Student: The target is a cystatin domain of potato multicystatin: KTGGIINVPNPNSPEFQDLARFAVQDYNNTQNAHLEFVENLNVKEQLVSGMMYYITLAATDAGNKKEYEAKIWVKEWEDFKKVIDFKLVGNDSAK

The starting antibody Fv is: VH: EVQLVESGPALVKPTQTLTLTCSFSGFSLSTVQILISWIRQPPGKALEWLALIEVGEGSNYITYSSSLKTRLTISKDTSKSQVVLTMTNMDPVDTATYYCARRVLIPLKSPVKLDLWGRGTLVTVSS VL: QPVLTQPPSASGTPGQRVTISCSGSSSNIGKYGVSWYQQVPGTAPKLLIYGNNKRPSGVPDRFSGSKSATSASLAISGLQSEDEADYYCAASDGDDELDVVFGGGTKLTVL

Here is the predicted structure of the unmutated complex.
């Protein structure tokens, strides 16, 4: 049982920035990396049991700004969130 | 002006199938996720939730009241901005005012927020 | 027995504060919170409170809500004669957060 995937109107609200920082921190811990969150570029949501968020975000990797996609499962009533996927998508950094 | 309007028969005989239509207007389906619920209220009695359908693009999210799910079918026609509820094997105890209502999702939360209701349509089931 | 329990009636005089309770469980109010609806006789319900304590635009601030563990309360301060109506609480229930249950309703009389 899953809903449609829909854009949220305020991808850089404090709540979504915090969710993105959670995903970046999770990636850094599990991959022994040092990404620094910059901003969200887009957020999509999908009804599941709870909500699945698809965040396109910018973060710096050793000073180079790169684009990542994070997939985060949230069940607010359980205070539960889990990063399902985190991957490099694009690299706008150089010049 | 956002609105919901219920339509259907005022009178149904026992054992017949009830078909109700919720027509909605004033919001764009291409940019807003819309969830439509049906709720009924027997005369002088409490509200009872029946079903919900996601109307926007993408897969159909549908859920039914567990007590009535074998009798209910909900569907949509987004080109007509309509949701249709079908209820089989009607009985006099199903006499009620039937409402459609919009449910709004809040990001990172999904509270019950039925913020817009139709005026309702009375369906009488008589032998 | 309704899943959410409300007193069948409540009363007050103009200017008083009245509270209406809604008793649920860990599978509904405890898990998902509560919303409240006002229904003036002969009309459709109107959203009054959502997310336990939030008022939509157009609802006066004399209406307030609160939640404690598995119960909720609607408070109406400065009671007015037009507040005479039926009041319903609602919550999600069980494993599907989009399934909804309503309380049995409370008829508020303004004396």
């Amino acid at each position: 049982k899953t809903g449609g995937i829909i854009n949220v109107p305020n991808p850089n609200s404090p709540e979504f920035q915090d969710l993105a920082r959670f995903a970046v921190q999770d990636y850094n811990n599990t991959q022994n990396a040092h990404l620094e969150f910059v901003e969200n570029l887009n957020v999509k949501e999908q009804l599941v049991s709870g909500m699945m968020y698809y965040i396109t975000l910018a973060a710096t990797d050793a000073g180079n700004k790169k684009e990542y996609e994070a997939k985060i499962w949230v069940k607010e009533w359980e205070d539960f969130k889990k990063v399902i996927d985190f991957k490099l998508v694009g690299n706008d950094s150089a010049k | 002006e956002v609105q919901l309007v219920e339509s259907g028969p005022a009178l149904v005989k026992p054992t017949q199938t009830l078909t109700l239509t919720c027509s909605f207007s004033g919001f764009s389906l291409s940019t807003v996720q819309i969830l439509i619920s049906w709720i009924r209220q027997p005369p002088g009695k409490a509200l009872e939730w029946l079903a919900l359908i996601e109307v926007g693009e993408g897969s159909n999210y549908i859920t039914y009241s567990s007590s009535l799910k074998t009798r209910l079918t909900i569907s949509k026609d987004t080109s007509k901005s309509q949701v249709v509820l079908t209820m089989t094997n009607m009985d006099p105890v199903d006499t009620a005012t039937y409402y459609c209502a919009r449910r709004v999702l809040i990001p990172l939360k999904s509270p019950v927020k039925l913020d817009l209701w139709g005026r309702g349509t009375l369906v009488t089931v008589s032998s | 027995q309704p899943v959410l329990t409300q007193p069948p009636s409540a009363s007050g005089t103009p200017g008083q504060r009245v509270t209406i309770s809604c008793s649920g469980s860990s599978s509904n109010i405890g898990k998902y919170g509560v919303s409240w609806y006002q229904q003036v006789p002969g009309t459709a319900p109107k959203l009054l409170i959502y997310g336990n304590n939030k008022r939509p635009s157009g609802v006066p601030d004399r209406f307030s809500g609160s939640k404690s563990a598995t119960s909720a309360s609607l408070a109406i301060s400065g009671l007015q004669s037009e507040d005479e109506a039926d009041y319903y609480c609602a919550a999600s229930d069980g494993d599907d957060e989009l399934d909804v249950v309503f309380g049995g309703g409370t008829k508020l009389t303004v004396l």

Tutor: Every structure and outcome here reflects how a predictive model sees the interface, and none is a laboratory measurement.

Student: Numbering each chain sequentially, what does isoleucine in place of heavy-chain Leu108 do?

Tutor: It ranks worse. This CDR-H3 leucine lies against target Glu15, Phe16 and Tyr53, and its backbone hydrogen-bonds to Tyr53. Isoleucine, which branches nearer the backbone, may fit less well, but the model cannot place this variant reliably.

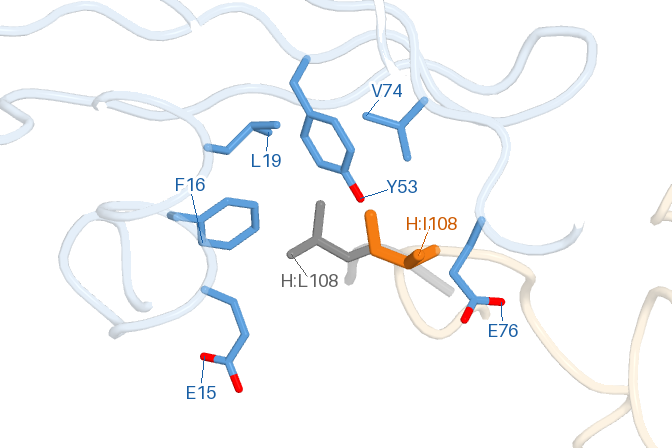
Isoleucine (orange) in place of heavy-chain Leu108 (gray), overlaid on the earlier pose near target Glu15, Phe16 and Tyr53 (blue). Throughout, dashed lines are the polar contacts of just the one model drawn; a bond that most other predictions lack is treated as absent in the text.

Student: And glycine in place of heavy-chain Leu108?

Tutor: Predicted affinity is lower, and the pose is uncertain. Removing the side chain presumably gives up the hydrophobic contact with the target's aromatic rings.

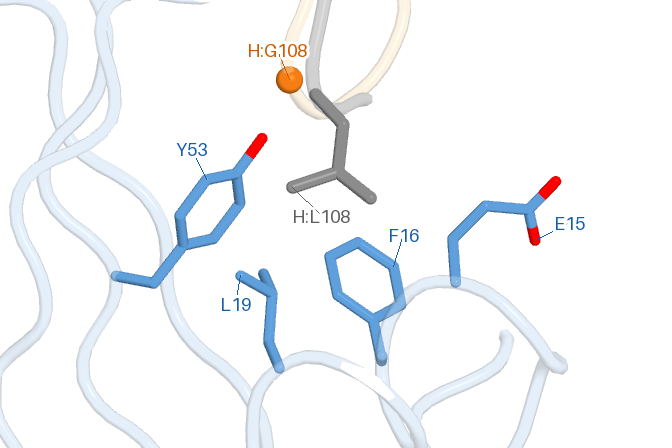
Glycine in place of heavy-chain Leu108, near target Phe16 and Tyr53.

Student: Valine in place of heavy-chain Glu54?

Tutor: It underperforms in silico. The CDR-H2 glutamate touches target Gly3 and hydrogen-bonds to the backbone of Gly4. Valine's side chain cannot make that bond, a plausible cause, though no dependable pose emerges.

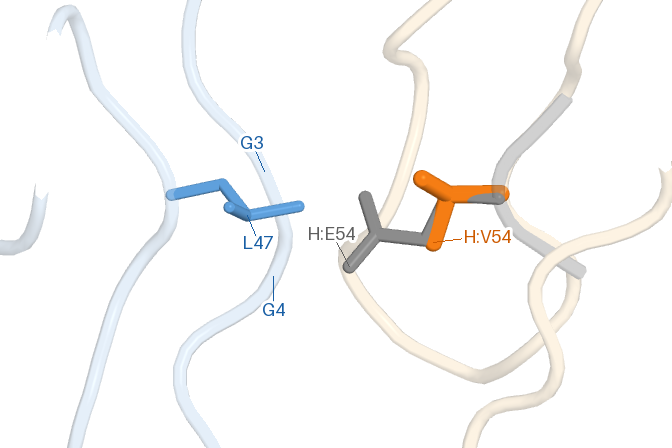
Valine in place of heavy-chain Glu54, overlaid on the earlier pose near target Gly3 and Gly4.

Student: What about methionine in place of heavy-chain Leu108?

Tutor: It ranks about the same, so the starting design remains our template. A flexible hydrophobic chain might cover the surface leucine does, but the pose is too uncertain to tell.

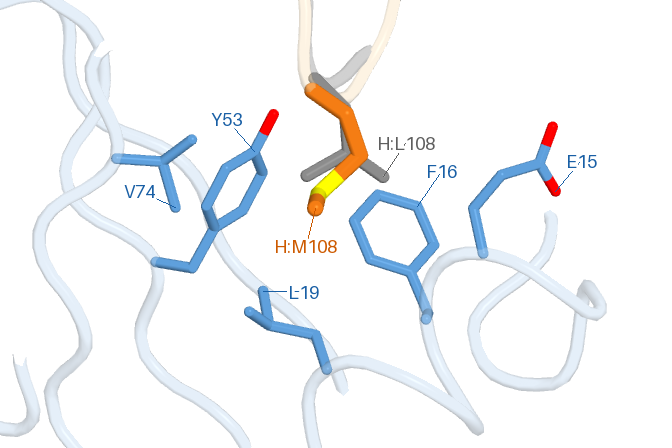
Methionine in place of heavy-chain Leu108, near target Glu15, Phe16 and Tyr53.

Student: Aspartate in place of heavy-chain Asn60?

Tutor: Predicted affinity is essentially unchanged. Both residues only graze target Thr2, so the added charge probably matters little. Heavy-chain Glu54 loses its contact with target Gly3, and the template stays.

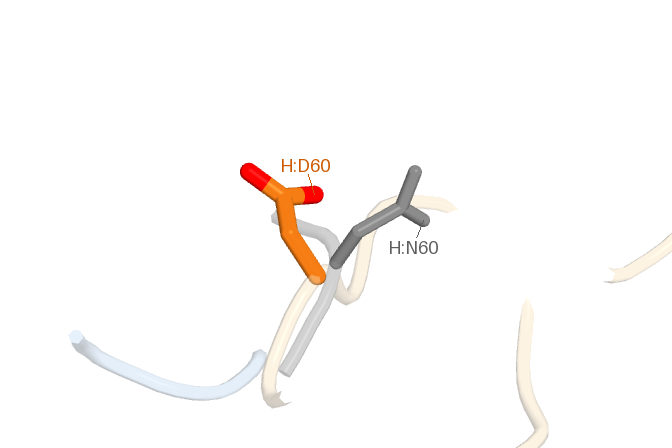
Aspartate in place of heavy-chain Asn60, with no target residue close enough to draw.

Student: Phenylalanine in place of heavy-chain Leu35?

Tutor: That variant is less likely to bind, by the model. The CDR-H1 leucine meets target Leu47. A ring could crowd this spot, although without a trustworthy pose that is conjecture.

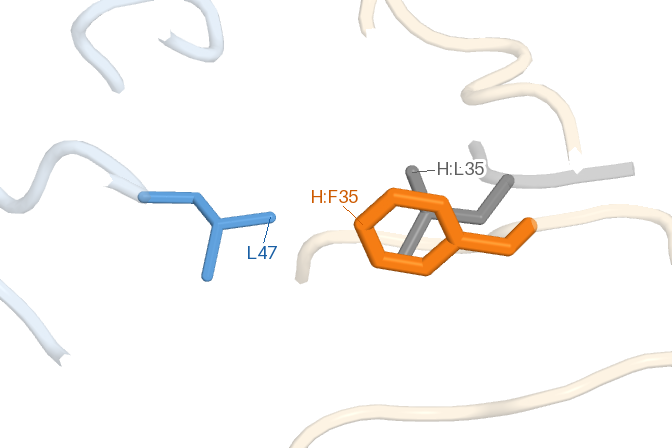
Phenylalanine in place of heavy-chain Leu35, near target Leu47.

Student: Histidine in place of heavy-chain Tyr61?

Tutor: It ranks worse, with no settled pose. This CDR-H2 tyrosine also rests on target Leu47, and a smaller, more polar ring may be a poorer partner for leucine.

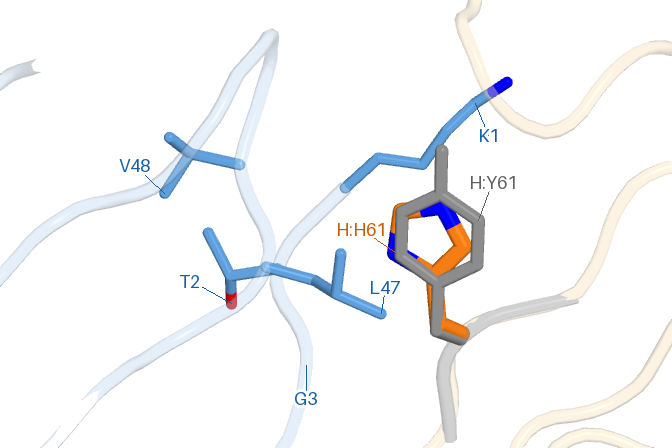
Histidine in place of heavy-chain Tyr61, overlaid on the earlier pose near target Thr2 and Leu47.

Student: How does tyrosine in place of heavy-chain Leu108 fare?

Tutor: It underperforms in silico and cannot be placed confidently. The space beside target Phe16 and Tyr53 may accept leucine or methionine more readily than a bulky, rigid ring.

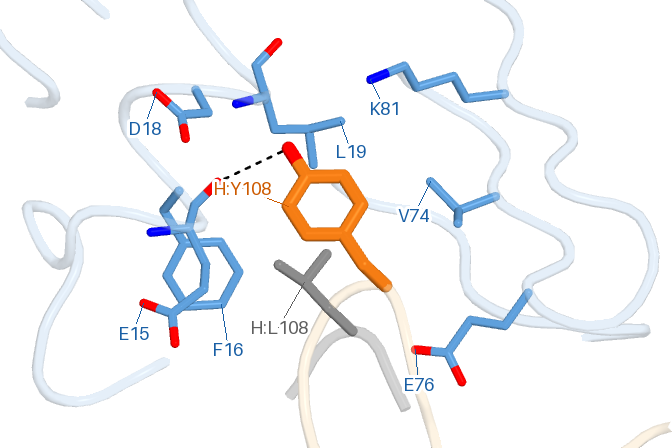
Tyrosine in place of heavy-chain Leu108, near target Glu15, Phe16 and Leu19.

Student: And tyrosine in place of light-chain Lys31?

Tutor: Predicted affinity is lower. The CDR-L1 lysine lies against target Trp77, and its long, positively charged chain may suit that ring better. The variant's own contacts are unresolved.

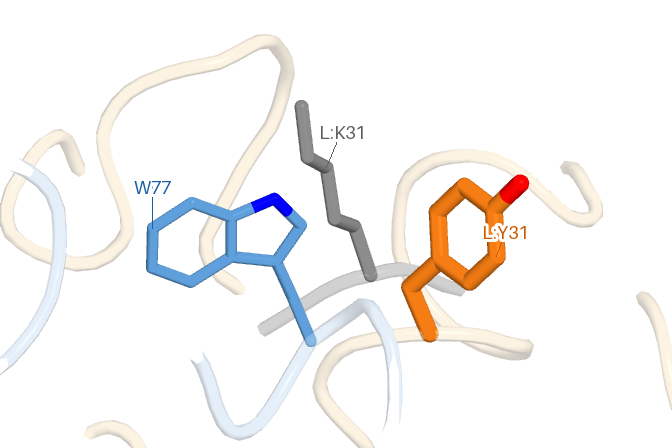
Tyrosine in place of light-chain Lys31, near target Trp77.

Student: Serine in place of light-chain Asp96?

Tutor: It ranks level with the template and is not kept. This CDR-L3 aspartate has no steady target contact here, so there may be little to lose, though the variant's pose is doubtful.

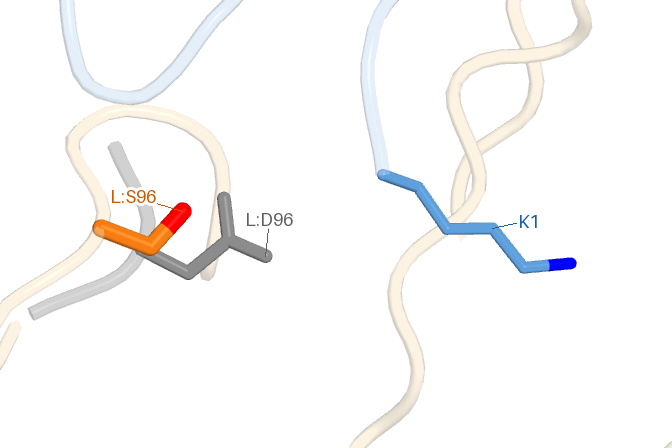
Serine in place of light-chain Asp96, near target Lys1.

Student: Tryptophan in place of light-chain Tyr32?

Tutor: By the model, it is less likely to bind. The CDR-L1 tyrosine sits against target Trp77. A larger ring may be hard to accommodate, but there is no firm pose to check.

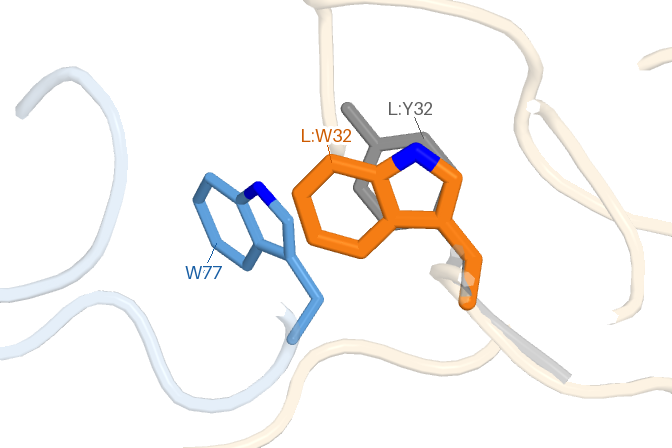
Tryptophan in place of light-chain Tyr32, overlaid on the earlier pose near target Trp77.

Student: Histidine in place of heavy-chain Gln33?

Tutor: It outperforms in silico and becomes the template. Histidine keeps this CDR-H1 position's contact with target Ile6 and adds a hydrogen bond to Glu45, on a target strand. A ring that can both pack and donate a hydrogen bond seems well suited here.

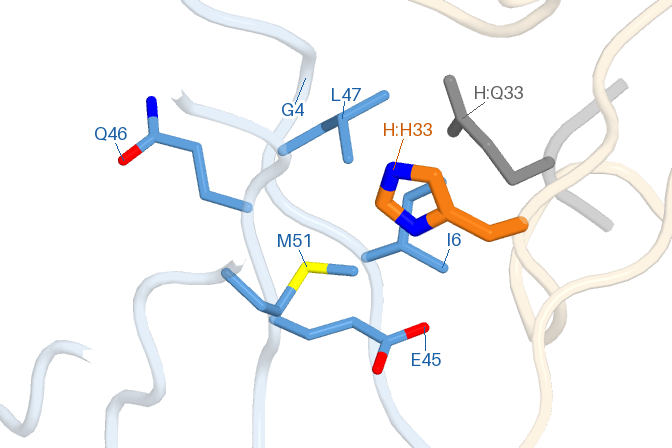
Histidine in place of heavy-chain Gln33, near target Ile6, Glu45 and Leu47.

Student: On that template, tryptophan in place of heavy-chain Tyr61?

Tutor: It ranks about the same. Tyrosine now touches target Lys1 and Leu47. Tryptophan adds Thr2 and Val48, while heavy-chain Leu108 picks up target Val74. The broader contact brings no clear gain, so tyrosine stays.

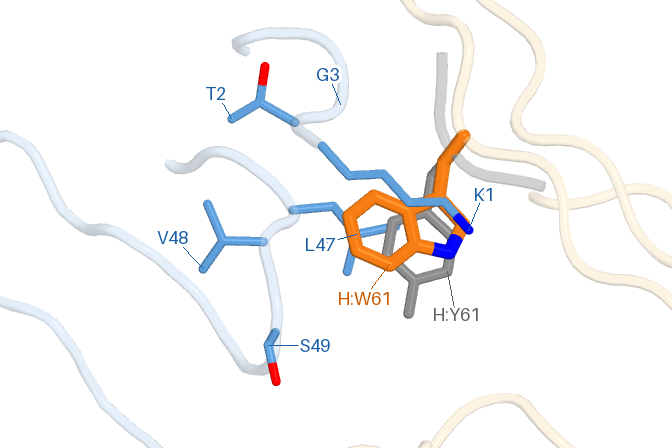
Tryptophan in place of heavy-chain Tyr61, near target Lys1, Thr2, Leu47 and Val48.

Student: What about isoleucine in place of heavy-chain Leu108, now with heavy-chain His33 present?

Tutor: It ranks far worse, again without a reliable pose. Leucine still meets target Glu15, Phe16 and Tyr53 in the template. Since the two residues are isomers, shape probably matters beyond hydrophobicity.

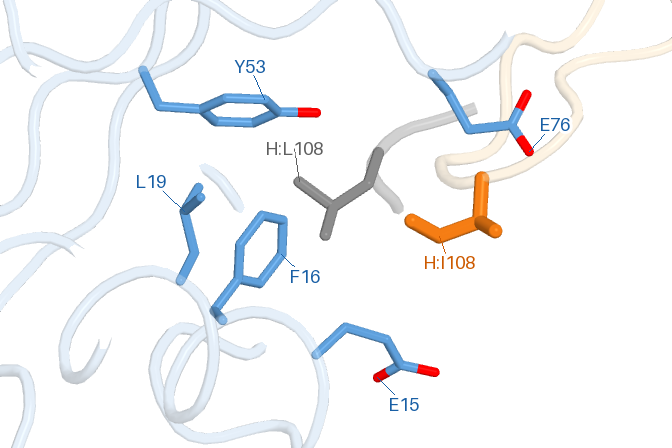
Isoleucine in place of heavy-chain Leu108, overlaid on the earlier pose near target Glu15, Phe16 and Tyr53.

Student: Phenylalanine in place of light-chain Leu98?

Tutor: Predicted affinity is far higher, and this becomes the template. Both side chains meet target Leu47 from CDR-L3. Elsewhere, heavy-chain Tyr61 gains contact with target Thr2, and heavy-chain Thr63 hydrogen-bonds to target Lys1. The ring may fill the space beside Leu47 better and help seat the heavy chain.

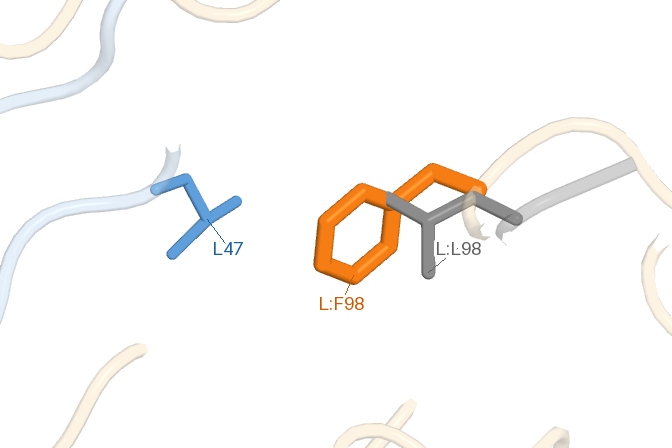
Phenylalanine in place of light-chain Leu98, near target Leu47.

Student: And phenylalanine in place of heavy-chain Tyr61?

Tutor: It is far less likely to bind, by the model. The ring keeps target Lys1, Thr2 and Leu47 but loses Gly3. Heavy-chain Leu105 gains target Leu47, while heavy-chain Pro107 loses target Glu15. Only a hydroxyl is removed, and these small shifts do not explain so large a drop.

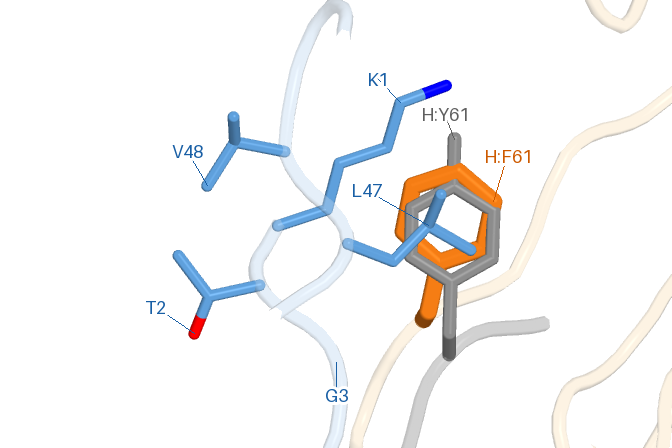
Phenylalanine in place of heavy-chain Tyr61, near target Lys1, Thr2, Gly3 and Leu47.

Student: Isoleucine in place of light-chain Tyr32?

Tutor: It ranks better and is carried forward. Isoleucine keeps target Trp77 and also touches Glu76, while heavy-chain Ser110 gains backbone and side-chain hydrogen bonds to that glutamate. A compact residue may let this target helix come closer, which would also fit tryptophan's poorer result.

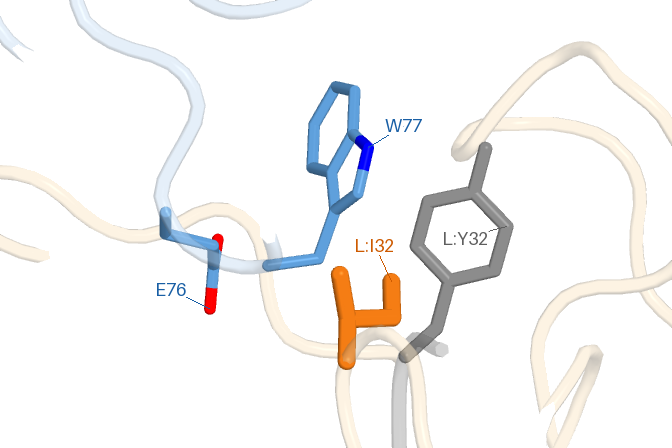
Isoleucine in place of light-chain Tyr32, near target Glu76 and Trp77.

Student: Valine in place of heavy-chain Ser59?

Tutor: Predicted affinity holds about steady, so serine stays. The CDR-H2 serine touches target Gly3, whereas valine instead makes a backbone-to-backbone hydrogen bond with target Gly4. The exchange appears roughly even.

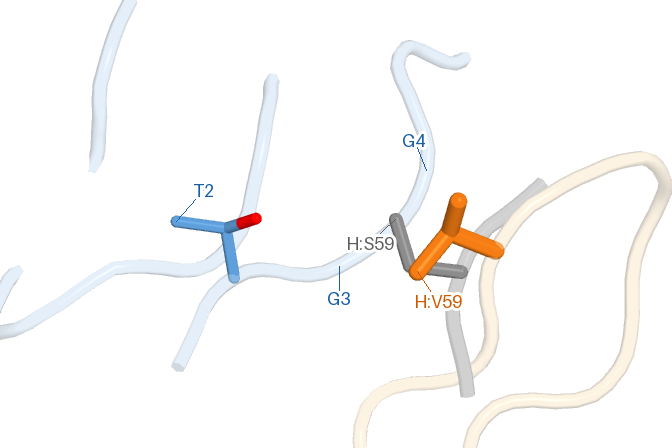
Valine in place of heavy-chain Ser59, near target Gly3 and Gly4.

Student: Which design is best overall?

Tutor: The one with heavy-chain His33 and light-chain Ile32 and Phe98. It ranks far better than the start, and its predicted interface is confident.

Its sequence is: VH: EVQLVESGPALVKPTQTLTLTCSFSGFSLSTVHILISWIRQPPGKALEWLALIEVGEGSNYITYSSSLKTRLTISKDTSKSQVVLTMTNMDPVDTATYYCARRVLIPLKSPVKLDLWGRGTLVTVSS VL: QPVLTQPPSASGTPGQRVTISCSGSSSNIGKIGVSWYQQVPGTAPKLLIYGNNKRPSGVPDRFSGSKSATSASLAISGLQSEDEADYYCAASDGDDEFDVVFGGGTKLTVL

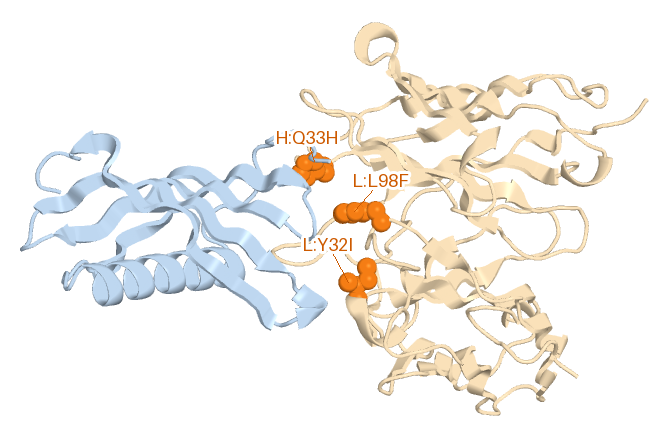
The final complex, with the target pale blue, the binder pale orange and the changed side chains as orange spheres.

Student: So what does this target want from a binder?

Tutor: The predictions favor surrounding target Leu47 with rings: light-chain Phe98, heavy-chain Tyr61, where tryptophan is tolerated, and heavy-chain His33, which also hydrogen-bonds to target Glu45. Target Glu15, Phe16 and Tyr53 suit leucine at heavy-chain 108, with methionine a less certain alternative.

Around target Glu76 and Trp77, they favor light-chain Lys31 and a compact hydrophobic residue at light-chain 32, with heavy-chain Ser110 supplying hydrogen bonds. The target's N-terminus takes polar partners: heavy-chain Glu54 bonds to the Gly4 backbone, and in the final model light-chain Asp96 forms a salt bridge with Lys1.

On the heavy chain, the predictions argue against isoleucine, glycine or tyrosine at 108, histidine or phenylalanine at 61, valine at 54 and phenylalanine at 35. On the light chain, they disfavor tyrosine at 31 and tryptophan at 32.